Client: My target is a DUF3284 domain-containing protein: MIVTKQGEVPQKALFEAIVASLKKDYYESTKRVLEDSDIKTGLTYIKSFGAKNQHQVRITLEYFDAPNVYGVTFSSNRGKQHISYLLEEKAPQTTLITYQQENEITDVFQKANQFLMEKILKKSLERQIDAQLTGMIKYVKENNQEIENELTL

The starting design is a 71-residue minibinder: DSATDFLEWLLFLLSQPGHVGAVFGPSSNGWKRVIADLSPDEEAEFRRVLREFGVSDEIIDEVIREAKEAA

The two are predicted to dock like this:
Amino acid sequence: MIVTKQGEVPQKALFEAIVASLKKDYYESTKRVLEDSDIKTGLTYIKSFGAKNQHQVRITLEYFDAPNVYGVTFSSNRGKQHISYLLEEKAPQTTLITYQQENEITDVFQKANQFLMEKILKKSLERQIDAQLTGMIKYVKENNQEIENELTL
Amino acid sequence: DSATDFLEWLLFLLSQPGHVGAVFGPSSNGWKRVIADLSPDEEAEFRRVLREFGVSDEIIDEVIREAKEAA
């Protein structure tokens, strides 16, 4: 599944928003602060979910090439899910964002989930991802506005 | 229960586009928007597959109601 969106924001600012989200997710999952020096390929942590936190998934940072590529894998006993953001500078204030998601089937649950996601839920998922990219662009624009205002002497 | 496990995994997978979603907004309920945005035909197919994997009609109705109320 691939969703592409263009935003009128600098590439580096957009990538920093992705990094900020990783830091927040890491803290919520581990109760530890993720430092910039720790953010590299192979970084891994556990997320728990379910009514009694009985389910676990391991997140692994597979690709980290700032400010161009961010890629993670979600691994569990039911399979893997690969998610990536690819950023391309079109102009100093214009960035093309490509979201990619791929699933590896390991059992019958994933086969049923793949059927739901590919045939029934696909268009709704793509709209949700597009809305999330829109929100990320809006967030970056608002933060850049604040920075510009503060730089006025 | 395998039906409960199936549903909990599905809702988690539907929320993973929000892995970096903390800057997109305050919601951790990404699956609710996916489900709430379904057409009537898509919803009917979604219900059918959940039943096939053993999710009770009561739970299916609750999931869909929660999604639509959050939207």

How does it sit on the target?

Consultant: Every structure and binding effect here is predicted, not measured. The binder's first helix supplies much of the interface: its F6 and L10 lie against the target helix around N113, while its E8, W9 and F12 meet the target's strands around F49 and H55. The following loop reaches target S21 and Y139. In the second helix, binder D37 forms a salt bridge with target R127, and the third helix covers target F115, L116, I120 and L121.

Client: Let's call the best design so far the parent, with all mutations on the binder. True or false: the V20L variant binds less tightly than the parent.

Consultant: False; predicted binding is roughly equal. This loop residue keeps its backbone hydrogen bond to target S21 and its contact with target Y85. Leucine also reaches target I18 and Y70, but to no clear benefit, so valine stays.

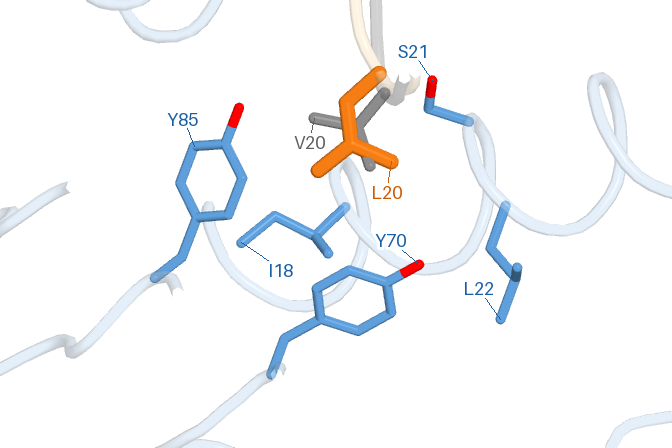
V20L beside target I18, S21, Y70 and Y85, with the old side chain gray, the new one orange and target residues blue. Here and below, any dashes link polar atoms that lie close in one sampled model; a bond that most other predictions lack is treated as absent in the text.

Client: Explain what W9L, L13Q and E42W do to binding.

Consultant: They impair predicted binding. In the first helix, W9 touches target F49, H55, S76 and R78, whereas leucine keeps only R78. Binder Q13 hydrogen-bonds to target N113, and W42 in the third helix meets target K119 and I120. Losing the broad ring may outweigh those additions.

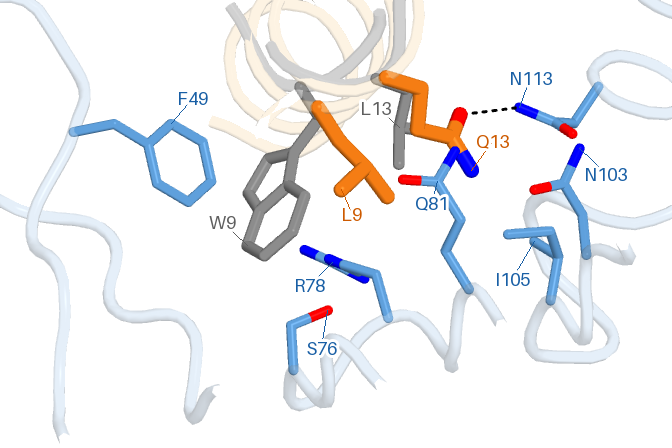
W9L and L13Q near target F49, S76, R78 and N113.

Client: If I introduce F46Y, what happens to binding?

Consultant: Predicted binding decreases sharply. This third-helix phenylalanine rests against target L121; tyrosine loses that contact and only grazes target L116 and I120. Its hydroxyl is probably costly on a greasy patch that offers little to hydrogen-bond with.

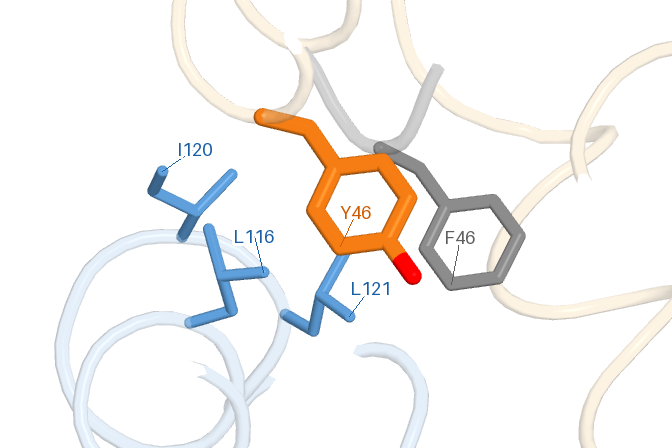
F46Y beside target L116, I120 and L121.

Client: True or false: D5E weakens binding.

Consultant: False; computed binding is about the same. The longer acid, early in the first helix, touches target F109 instead of H55, and binder W9 loses its hydrogen bond to that histidine. The parent is unchanged.

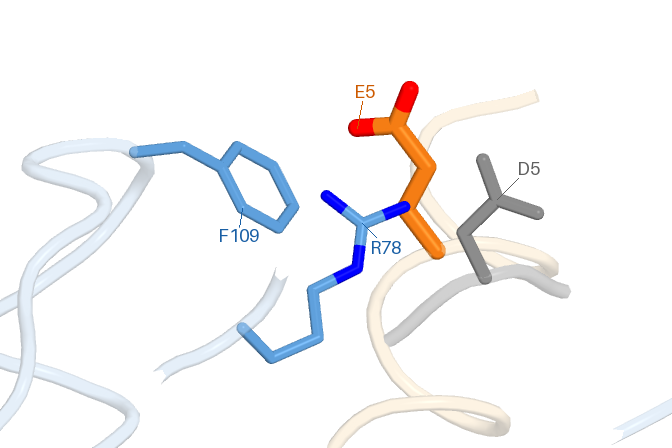
D5E near target R78 and F109, with the old binder laid onto the new pose.

Client: What does F53I do to binding?

Consultant: It greatly enhances predicted binding, and this variant becomes the parent. The third-helix side chain moves from target A112 to F109. Binder S2 also gains target F109, and binder F6 trades target A112 for L116, while binder W9 leaves target H55 and gains G79. The smaller, branched residue may let the neighbouring helices settle more snugly.

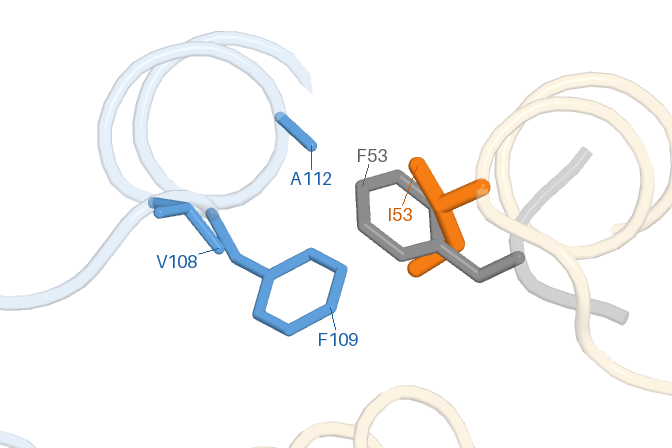
F53I beside target V108, F109 and A112.

Client: Suppose I add F12N, Q16L and F24W. What happens?

Consultant: Binding is expected to decrease. In the first helix, F12 covers target F49, V57 and F74, and asparagine retains only F49. Binder position 16 switches from target L125 and I129 to F74. The loop's new tryptophan adds target G135 and M136, yet the combination still loses, with no single mutation clearly responsible.

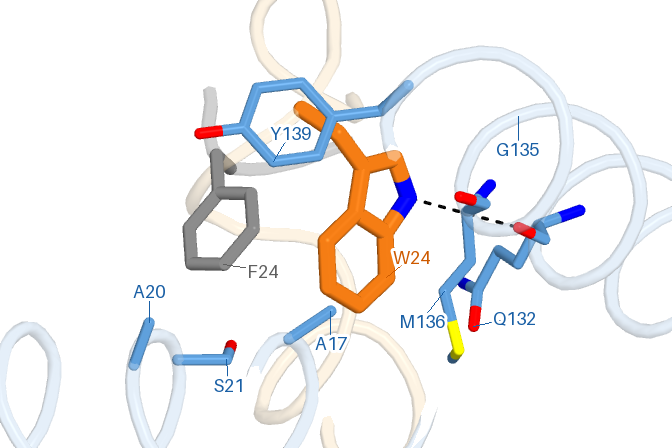
F24W among target A17, G135, M136 and Y139.

Client: True or false: the variant with D5H and V49E binds less tightly than the parent.

Consultant: True, far less tightly in the prediction. Histidine gives up the salt bridge that binder D5 now makes with target R78. In the third helix, V49 sits on target F115 and L116, and glutamate puts a charge against target L116, M117 and I120. Either could hurt, since shielding an unpaired charge from water is expensive. The pose also shifts.

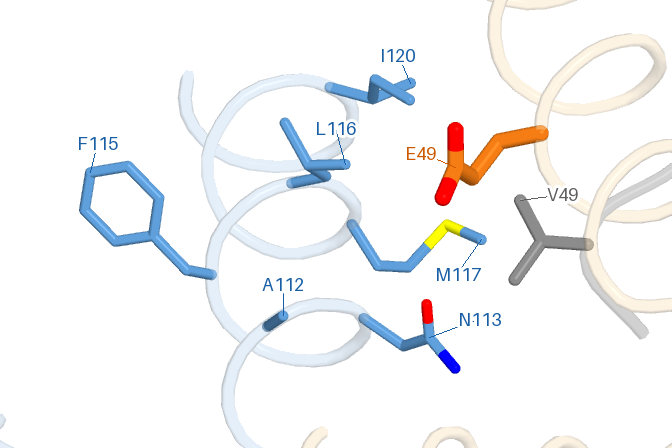
V49E near target F115, L116, M117 and I120.

Client: Explain the effect of L10Y, L13K and D37F.

Consultant: They severely impair modelled binding. In the first helix, Y10 hydrogen-bonds to the backbone of target E118, and binder K13 pairs with its charge. But binder F37 loses both the salt bridge and the backbone hydrogen bond to target R127. That loss is a plausible cause, though it isn't isolated.

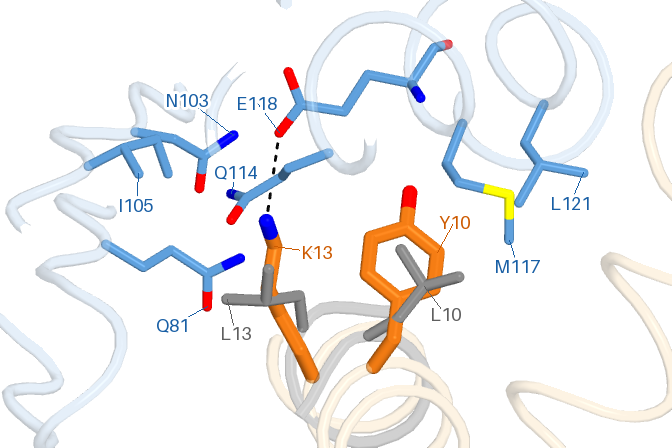
L13K and L10Y near target Q81, M117, E118 and L121.

Client: What happens if I introduce A3L?

Consultant: Predicted binding falls steeply. Alanine, near the start of the first helix, only brushes target F109, and leucine finds no lasting contact. Binder S2 and I53 both lose target F109, so the added bulk may disturb the surrounding packing indirectly.

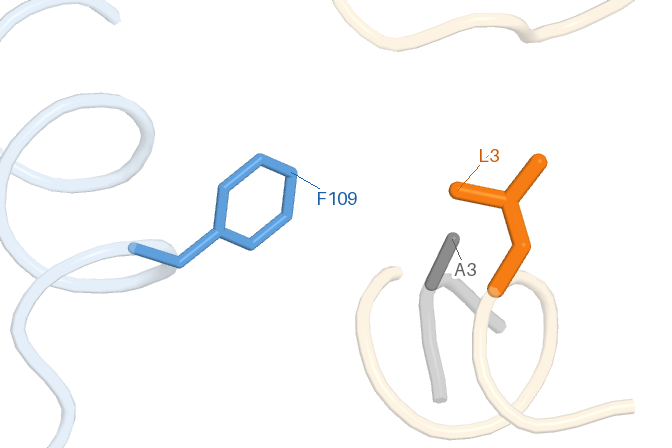
A3L beside target F109.

Client: True or false: W9T, G25Q and R33T together loosen binding.

Consultant: True, and the predicted loss is large. Binder W9 spreads across target F49, V57, S76 and R78 through K80, while threonine holds only R78. Binder Q25 adds a loop contact with target A131, and T33 in the second helix scarcely reaches target Q128, where arginine rests. As with W9L, shrinking the ring is a suspect, but other mutations accompany it.

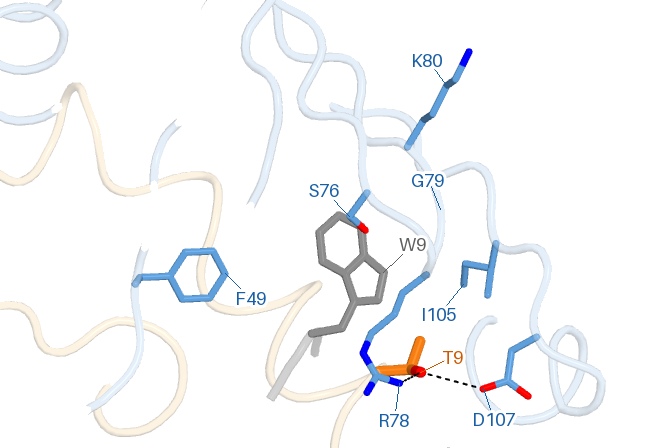
W9T among target F49, S76, R78, G79 and K80.

Client: What do F6L, L10E and L14S do?

Consultant: They strongly impair computed binding. All lie in the first helix. Position 6 loses target F109, N113 and L116. Binder L10 and L14 both rest on target M117 and L121; glutamate keeps only M117, and serine makes just glancing contacts. The pose shifts, probably because so much hydrophobic surface is gone.

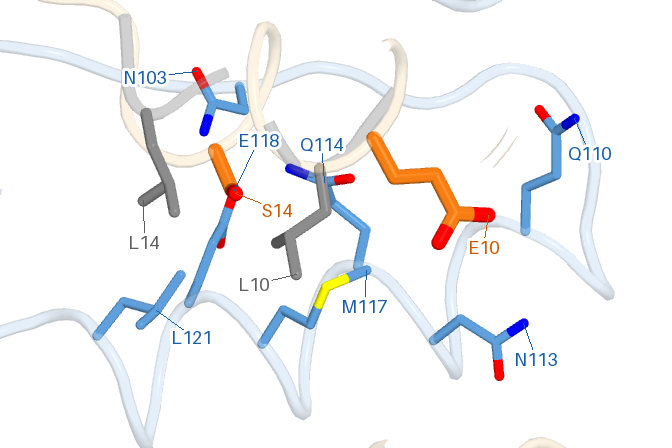
L14S and L10E near target M117, E118 and L121, with the old binder laid onto the new pose.

Client: Say I introduce S2W and P17M. What happens to binding?

Consultant: It is predicted to drop a long way. At one end of the first helix, position 2 still touches target F109. At the other, methionine exchanges proline's contact with target F74 for Q128, I129 and a backbone hydrogen bond to Q132. Binder F6 loses target L116, but the contacts don't readily explain so large a drop.

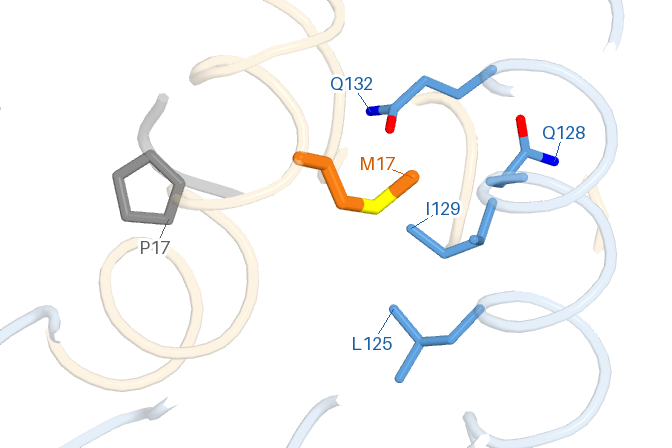
P17M near target Q128, I129 and Q132, with the old binder laid onto the new pose.

Client: True or false: the variant with F12Q and P17A binds less tightly.

Consultant: False; it is predicted to bind more tightly and becomes the parent. Both first-helix positions lose target F74, and binder Q12 keeps only target F49. Nearby, though, binder Q16 gains a hydrogen bond to target Q81, and the backbone of binder G18 bonds to target Y85 and Y99. Removing proline may let the helix end adjust, although neither mutation is tested alone.

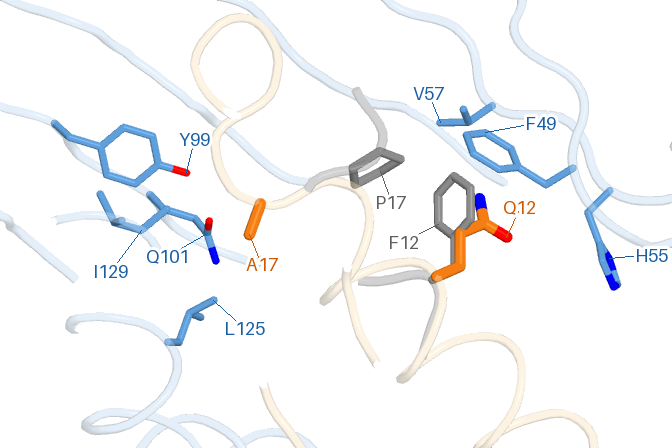
P17A and F12Q near target F49, V57, Y99 and L125, with the old binder laid onto the new pose.

Client: Explain what L13M and R33L do.

Consultant: They impair predicted binding. Binder M13 keeps the backbone hydrogen bond to target Q81 but loses leucine's packing there, while binder position 33 still touches target Q128. The hydrogen bonds from binder Q16 to target Q81 and binder G18 to target Y85 disappear, which may contribute.

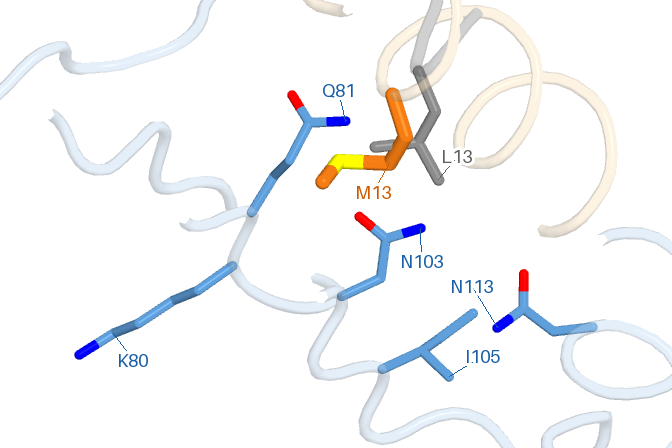
L13M near target Q81, N103 and I105.

Client: What happens with F6Y, Q16N and G18L?

Consultant: Predicted binding increases, and these first-helix mutations join the parent. Binder Y6 keeps the ring's contacts with target F109, N113 and L116 and adds a hydrogen bond to N113; unlike tyrosine at binder position 46, it finds a polar partner. Binder N16 preserves the contacts with target F74 and Q81. Binder L18 trades glycine's backbone hydrogen bonds for packing against target Q128, I129 and Q132. The credit can't be divided among them.

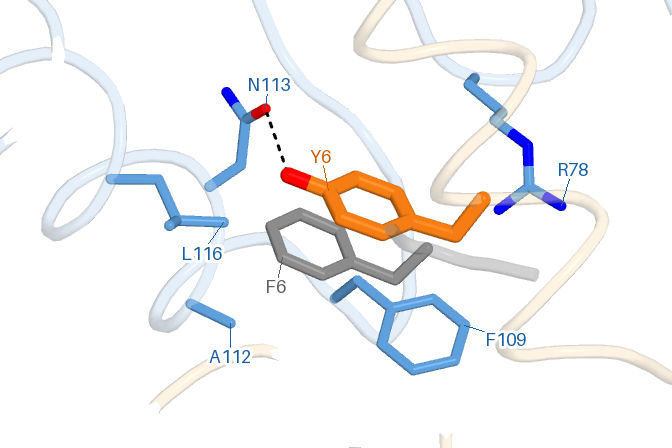
F6Y beside target F109, N113 and L116.

Client: True or false: W9Y, L13M and E45A weaken binding.

Consultant: False; modelled binding is roughly equal, so the parent stays. Binder Y9 loses tryptophan's hydrogen bond to target S76 but still covers target F49, R78 and I105, suggesting another aromatic ring can serve. Binder M13 adds target N103 and I105, and A45 in the third helix touches target I120 as glutamate does.

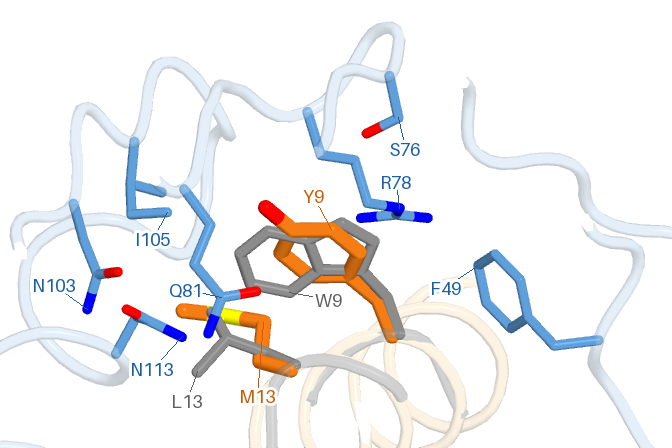
L13M and W9Y among target F49, S76, R78, Q81 and I105.

Client: Which design comes out best overall?

Consultant: The one carrying F6Y, F12Q, Q16N, P17A, G18L and F53I. It has a confidently modelled interface and is predicted to bind far better than the start: DSATDYLEWLLQLLSNALHVGAVFGPSSNGWKRVIADLSPDEEAEFRRVLREIGVSDEIIDEVIREAKEAA

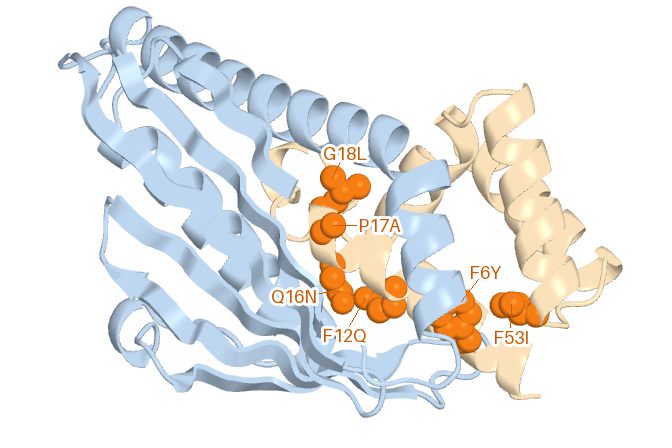
The final complex, with the target pale blue, the binder pale orange and side chains that differ from the start as orange spheres.

Client: So what does this target want from a binder?

Consultant: The predictions favor hydrophobic cover for the target's stretch from F109 to L121, supplied by binder L10, L14, F46, V49 and I53. Isoleucine at 53 is the only gain traced to a single mutation. Along the binder's first helix, they favor aromatic rings at 6 and 9, a hydrogen-bonding amide at 16, and, within the combinations tried, glutamine at 12, alanine at 17 and leucine at 18. The favored design also keeps binder E8 against target Q54 and H55, and binder D37 paired with target R127.

On the binder, they disfavor a hydroxyl on the ring at 46 and leucine's bulk at 3, each shown alone. Less certainly, because the mutations come in groups, they disfavor charge at 10 or 49, a small polar residue at 14, a non-aromatic residue at 9 and losing the acid at 37. Extra contacts alone don't guarantee better predicted binding.